# Mutations at a nanobody interface with ORF5

Exposed backbone carbonyls need precisely placed hydrogen-bond donors, hydrophobic side chains need close packing, and charged groups are costly to bury. The site studied here on ORF5, from Enterobacterales, posed all three problems to a nanobody within one patch of helices and loops. All structures were models, and every effect on binding described below came from calculation rather than experiment.

Target sequence: MACIDPTQLNKLRNLLDELSDTQATNAIYFSWGNTHQQIADMRNVTPVSVRKSLEEARKKMGLNSLDSLRSVVTTRVQVHIWLACSQLSMSCLQNQ

Starting nanobody: EVQLVESGGGLVQAGGSLRLSCVASGITFGDNPLAWYRQPPGNERDWVATIDGGKTTYADSVKGRFTVSRDNAKNTLYLQMNSLEPEDTATYYCWDHVRAIWGQGTLVTVSS

Structure prediction before any mutation:
Amino acid sequence: MACIDPTQLNKLRNLLDELSDTQATNAIYFSWGNTHQQIADMRNVTPVSVRKSLEEARKKMGLNSLDSLRSVVTTRVQVHIWLACSQLSMSCLQNQ
Amino acid sequence: EVQLVESGGGLVQAGGSLRLSCVASGITFGDNPLAWYRQPPGNERDWVATIDGGKTTYADSVKGRFTVSRDNAKNTLYLQMNSLEPEDTATYYCWDHVRAIWGQGTLVTVSS
Repeated sequence: MACIDPTQLNKLRNLLDELSDTQATNAIYFSWGNTHQQIADMRNVTPVSVRKSLEEARKKMGLNSLDSLRSVVTTRVQVHIWLACSQLSMSCLQNQ
Repeated sequence: EVQLVESGGGLVQAGGSLRLSCVASGITFGDNPLAWYRQPPGNERDWVATIDGGKTTYADSVKGRFTVSRDNAKNTLYLQMNSLEPEDTATYYCWDHVRAIWGQGTLVTVSS
């Protein structure tokens, strides 16, 4: 499980514009493979509040299951990272 | 260069029907989960319907009245809205869950 600083986490949350900051944070951690208990421990909250937050995120995104939530968040973040890396490579080439 | 363009909005009397379309350019929808959202005047954007892998889901407020569908050959997402109510008045937005892209929106006004 990778540690990420608050600034980078904020950029990831911006990709989840349909969610609140809390919902987005929990969804991102969930997409990384963390259980509700692990997220609760990391965020110093209860597993019940994490479960409720993830269920509300699922509903706001109109998805049938938490597995779909995990898949969508993972795919969206990975695609965005790939696009950002492609742009960085272009910037390096242009600056040389 | 990636755009989602919604159309089909307009003014309709309560009980009427409208069909919204959303055409993508610069990308192919493919298997991406797609959704409709709506933003009532002065309110937050609310989820309306999702289509993912042939499965459809709907917000409770629109179940039985709205039908979401897609035509991948035309790269188009649809929303059939029946039995429209004044509460359905909103700007309707097309959304691609993978690319995280909003369209420009199409205004639907339902008069009582």

Residues were numbered sequentially along each chain, not by an antibody scheme. Target residues are marked as such, and all others belong to the nanobody. Each candidate was made from the running best and compared with it.

At the start, framework residues Y37 and W47, together with T50 and T57 of CDR2, engaged the target around K60 and G62. CDR3 reached the target's acidic E18 and its helical residues M61, V72, T75, R76 and V79.

## The CDR loops and their margins

The first candidate combined P33G in CDR1 with W95Y in CDR3. P33 had grazed target V72, and W95 had packed against target E18. The pair was predicted to impair binding severely, and no reliable pose emerged. A more flexible CDR1 or a smaller ring at position 95 could have been responsible.

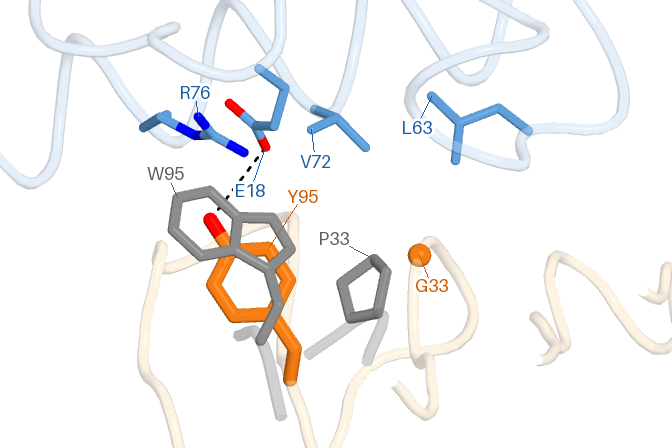
W95Y and P33G, with old side chains in gray, new ones in orange, and target E18, L63, V72 and R76 in blue. Here and below, any dashes link polar atoms that lie close in one sampled model; the description keeps to bonds found in a majority of the models.

K55Y and A100S altered a CDR2 lysine that brushed target N64 and a CDR3 alanine that rested against target R76. Predicted binding was essentially unchanged, and the starting design stayed in place. Y55 made no lasting contact, while S100 packed as alanine had, suggesting that a small hydroxyl fitted there.

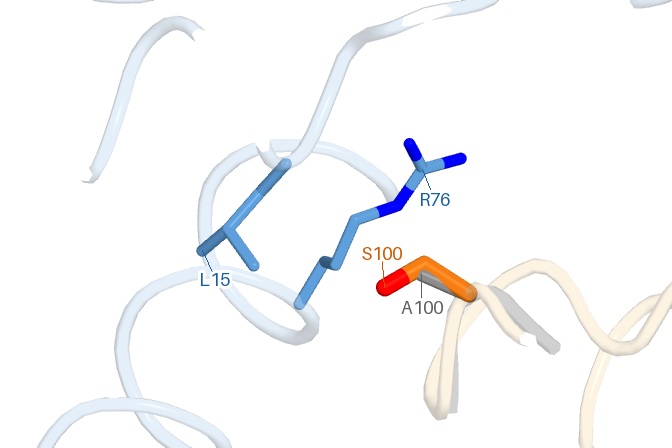
A100S beside target L15 and R76.

D52S replaced a CDR2 aspartate that had no persistent contact with the target. The mutation was predicted to impair binding, and the complex could not be modelled with confidence. The contacts offered no explanation.

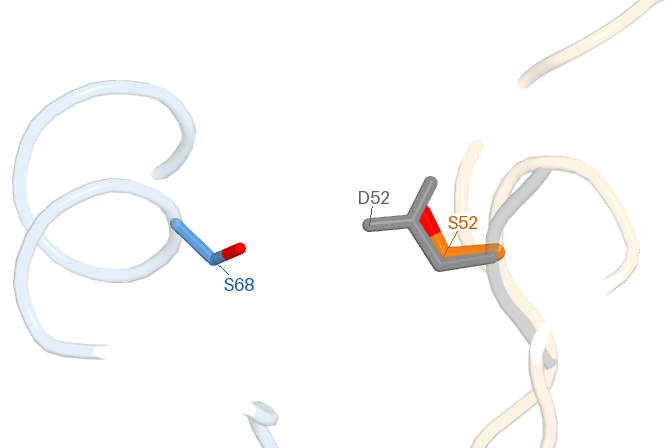
D52S near target S68, with the variant overlaid on the earlier design's pose.

T57L removed a CDR2 hydroxyl, at a residue that had hydrogen-bonded to the backbone of target G62. Predicted binding improved, making this candidate the running best. Leucine packed against target L63 and N64, so added nonpolar contact along the loop probably outweighed the lost bond.

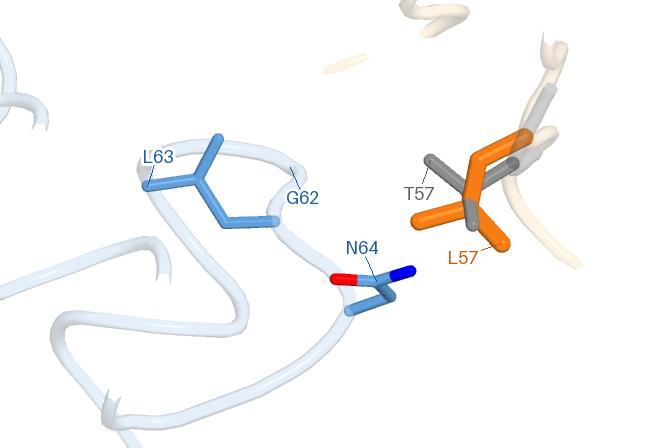
T57L alongside target G62, L63 and N64.

P33A was then paired with H97N. P33 had only skimmed target V72, whereas H97 in CDR3 had packed on target M61 and V72 and hydrogen-bonded to the M61 backbone and to R76. The candidate was predicted to impair binding greatly and gave no dependable pose. Asparagine can donate a hydrogen bond but lacks a ring to pack with, a plausible cause, although the loss of proline may also have mattered.

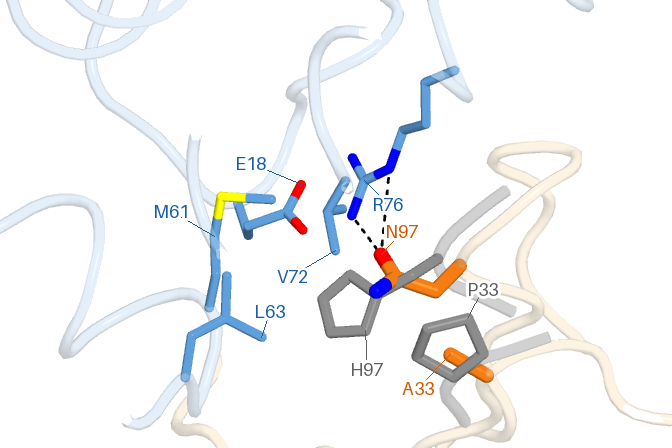
H97N and P33A with target E18, M61, L63, V72 and R76.

## The target's backbone and helical face

T50N and V98I changed a threonine bonded to the backbone of target G62 and a valine packed against target T75 and V79. Together they were predicted to improve binding, and both were carried forward. N50 bonded to the backbone of both target M61 and G62, while I98 kept valine's partners. Meanwhile, W95 lost a hydrogen bond to target E18, and H97 lost its packing on target V72 and one bond to target R76. The amide's longer reach or isoleucine's extra carbon may have more than compensated, but their contributions were not separated.

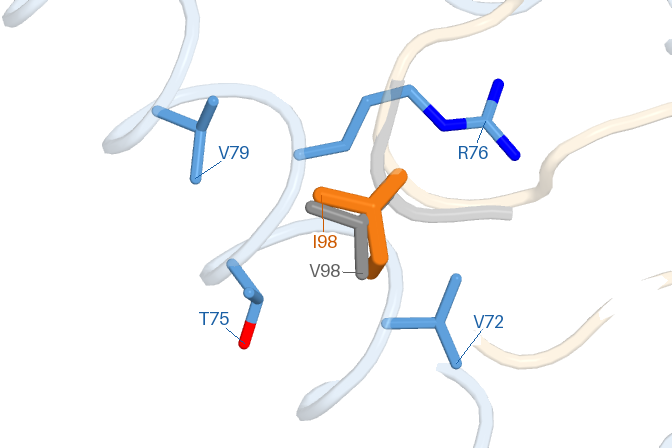
V98I against target V72, T75, R76 and V79.

The next candidate carried L57Y and I98L. L57 by now only grazed target G62 and N64, and I98 packed on target T75 and V79. A large impairment of binding was predicted. Y57 made equally faint contact, and L98 kept target V79 but lost T75, although W47 gained packing on target K60 and H97 regained its bond to target R76. Branching next to the backbone, which valine and isoleucine share, may suit this helix better, though the tyrosine could also have contributed.

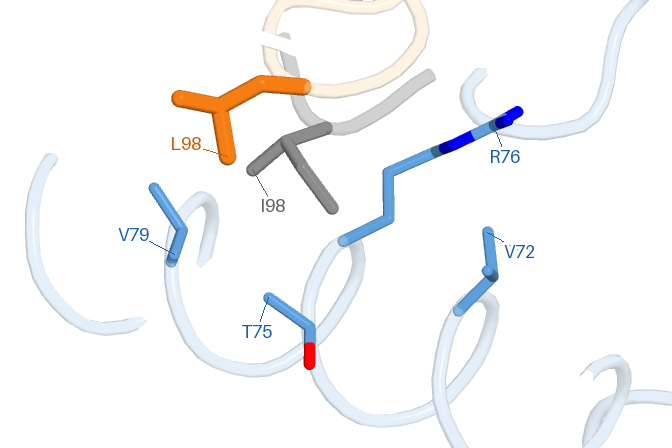
I98L against target V72, T75, R76 and V79.

N50S shortened the residue bonded to the backbone of target M61 and G62, and A100E put an acid where alanine had touched target R76. The pair was predicted to impair binding heavily, leaving no credible pose. Serine may have been too short to replace the amide. Glutamate might in principle pair with arginine, but may have lacked room here.

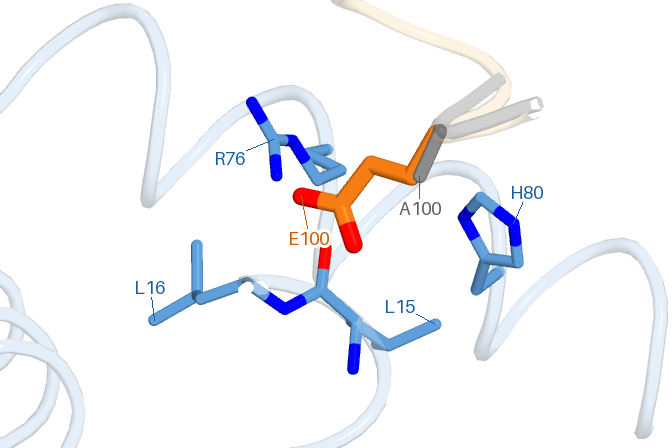
A100E among target L15, L16, R76 and H80, overlaid on the earlier design's pose.

N50K changed the same backbone-binding asparagine, while R99Y replaced a CDR3 arginine whose main chain bonded to target H80. Predicted binding fell sharply, and the nanobody was not placed with confidence. A long, charged lysine may have fitted poorly against the target backbone. The bond at position 99 did not involve the side chain, so it said little about tyrosine's effect.

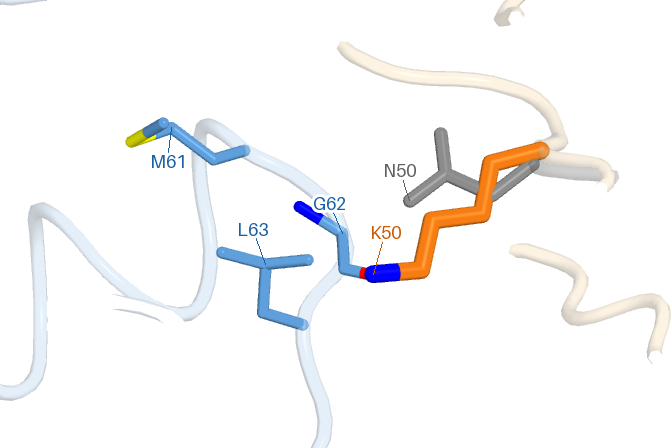
N50K beside target M61, G62 and L63, overlaid on the earlier design's pose.

## The acidic edge and neighboring contacts

W95K and H97D exchanged two CDR3 rings for charges. W95 had packed on target E18, while H97 had packed on target M61 and bonded through its main chain to target R76. The mutations were predicted to impair binding severely, and no trustworthy pose was found. Although each new charge was opposite to a nearby target charge, lost ring packing and the cost of stripping away water probably outweighed any attraction.

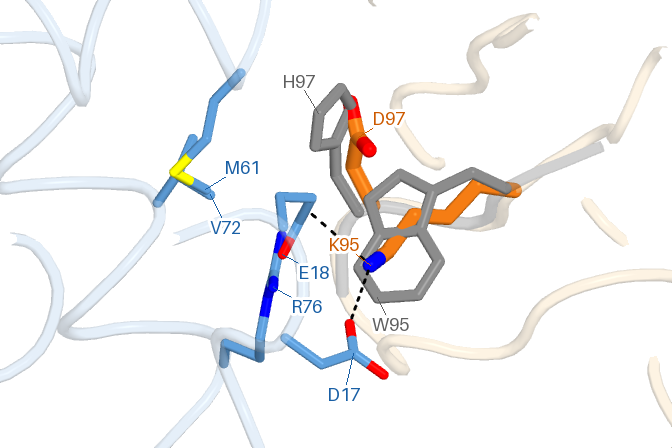
H97D and W95K with target D17, E18, M61, V72 and R76.

W95H and H97Y placed different rings at those positions, where tryptophan had touched target E18 and histidine had touched target M61 and R76. This combination was predicted to improve binding and became the running best. H95 hydrogen-bonded to target E18. Y97 bonded to the backbone of target M61, packed on target M61 and V72, and kept the main-chain bond to target R76. N50 lost its bond to target M61 and its packing on target G62. Tyrosine likely suited a spot that offered both a nonpolar surface and a backbone acceptor, while histidine supplied a compact partner for the acid.

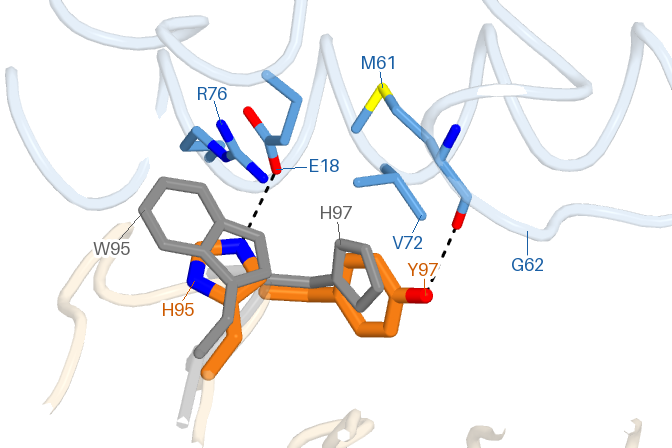
H97Y and W95H with target E18, M61, G62, V72 and R76.

A100L enlarged the alanine lying against target R76. On its own, it was predicted to impair binding greatly, with no reliable pose. Given the earlier tolerance of serine, crowding was the likeliest reason.

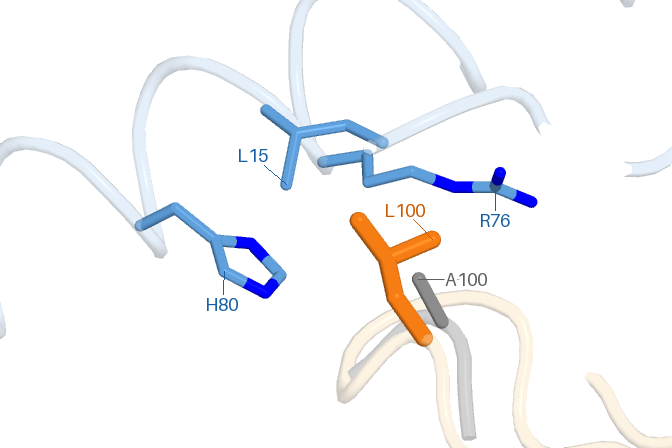
A100L among target L15, R76 and H80, overlaid on the earlier design's pose.

N50T and H95N replaced residues that hydrogen-bonded to the backbone of target G62 and to target E18, respectively. The model predicted much weaker binding and settled on no convincing pose. Both replacements could still donate hydrogen bonds, so altered reach or geometry may have been the problem.

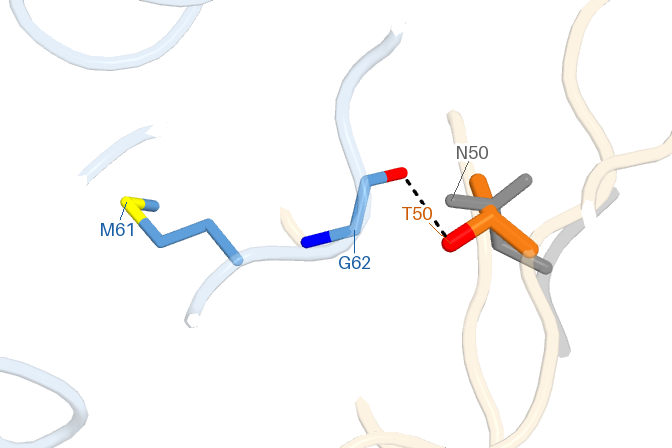
N50T beside target M61 and G62.

N50T was also tested alone, again replacing the asparagine bonded to target G62. It too was predicted to impair binding severely and yielded no dependable pose. This mutation could therefore account for the preceding result, leaving the effect of H95N unknown. Threonine had bonded to target G62 in the starting design, so the preference for asparagine probably depended on the surrounding mutations.

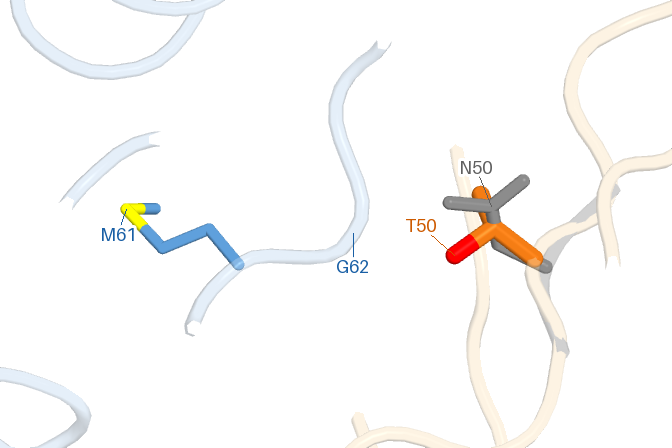
N50T near target M61 and G62, overlaid on the earlier design's pose.

## The CDR3 rings and their surroundings

Y97G deleted the side chain that packed on target M61 and V72 and bonded to the M61 backbone. Predicted binding dropped steeply. G97 retained only the main-chain bond to target R76, and H95 lost its bond to target E18, although N50 regained one to target M61. The tyrosine thus appeared both to anchor the interface and to help position its neighbors.

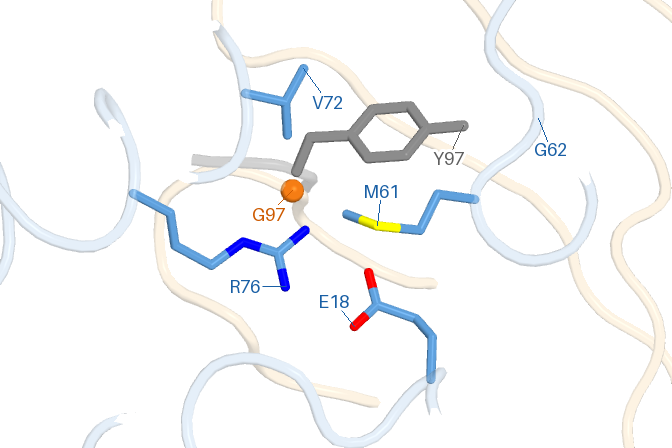
Y97G with target E18, M61, G62, V72 and R76.

G30S changed a CDR1 glycine with no steady target contact, and H95W restored tryptophan in place of the histidine bonded to target E18. The pair was predicted to impair binding. S30 stayed clear of the target, and W95 both bonded to and packed on target E18, but Y97 lost its packing on target M61. The larger ring may have shifted the tyrosine, though an effect of G30S could not be excluded.

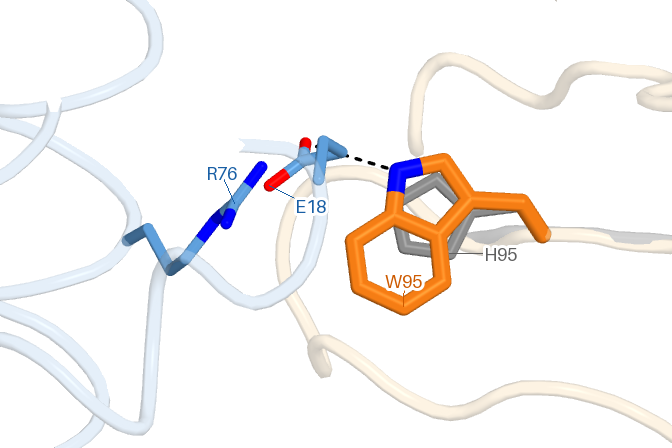
H95W with target E18 and R76.

L57F enlarged the leucine packed on target N64, and Y97F removed the hydroxyl from the tyrosine that engaged target M61, V72 and R76. A major impairment of binding was predicted, without a credible pose. Phenylalanine's side chain could not bond to the target M61 backbone, a likely cost, but the ring at position 57 may also have fitted poorly.

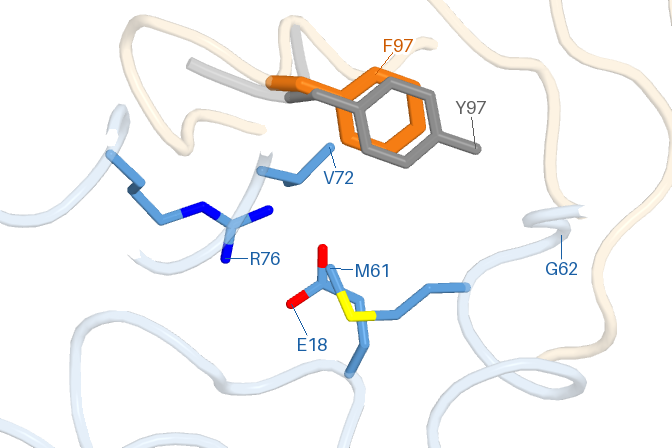
Y97F with target E18, M61, G62, V72 and R76, overlaid on the earlier design's pose.

Y97G and I98L together changed the tyrosine packed on target M61 and V72 and the isoleucine packed on target T75 and V79. This candidate was also predicted to impair binding greatly, and its pose was unresolved. Y97G alone had already caused a large predicted loss, so little could be inferred about leucine.

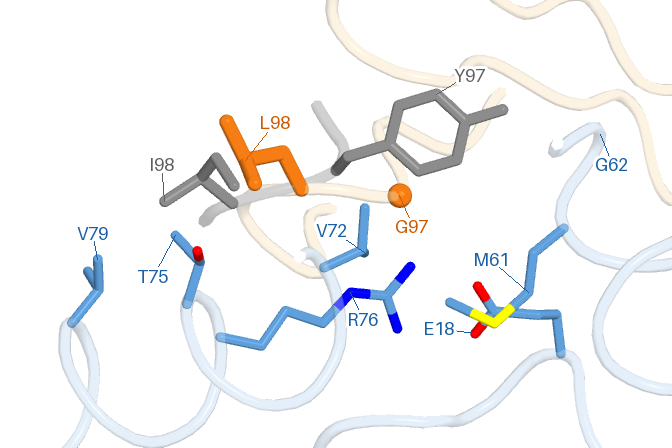
Y97G and I98L with target E18, M61, G62, V72, T75, R76 and V79.

## The assembled interface

The best design overall carried T50N, T57L, W95H, H97Y and V98I. It was predicted to bind far better than the starting nanobody, with moderate confidence in the modelled interface.

Final nanobody: EVQLVESGGGLVQAGGSLRLSCVASGITFGDNPLAWYRQPPGNERDWVANIDGGKTLYADSVKGRFTVSRDNAKNTLYLQMNSLEPEDTATYYCHDYIRAIWGQGTLVTVSS

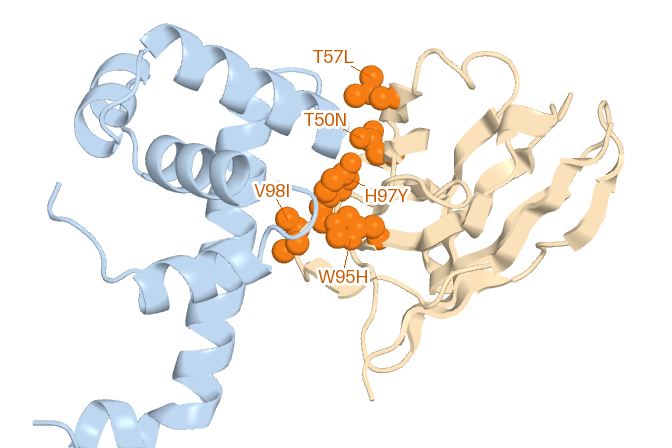
The whole final complex, with the target in pale blue, the nanobody in pale orange, and side chains that differ from the start as orange spheres.

## What ORF5 wants from a binder

The predictions favored a ring with a hydrogen-bond donor at position 97, best supplied by tyrosine, to pack on target M61 and V72 and reach the M61 backbone. Beside it, they favored histidine at 95 for target E18, a beta-branched hydrophobe such as isoleucine at 98 for target T75 and V79, and a small residue at 100 against target R76. In CDR2, they favored asparagine at 50 for the backbone of target G62 and leucine at 57 for packing along the same loop.

The framework completed the modelled interface: Y37 bonded to the backbone of target K60, W47 packed on target M61 and G62, and W102 engaged target D17 and E18.

The predictions argued most directly against removing the side chain at 97, adding bulk at 100, returning to threonine at 50 and replacing D52 with serine. Evidence from paired mutations also cautioned against introducing lysine or acidic residues at 50, 95, 97 or 100, aromatic rings at 57, leucine at 98 and the loss of P33.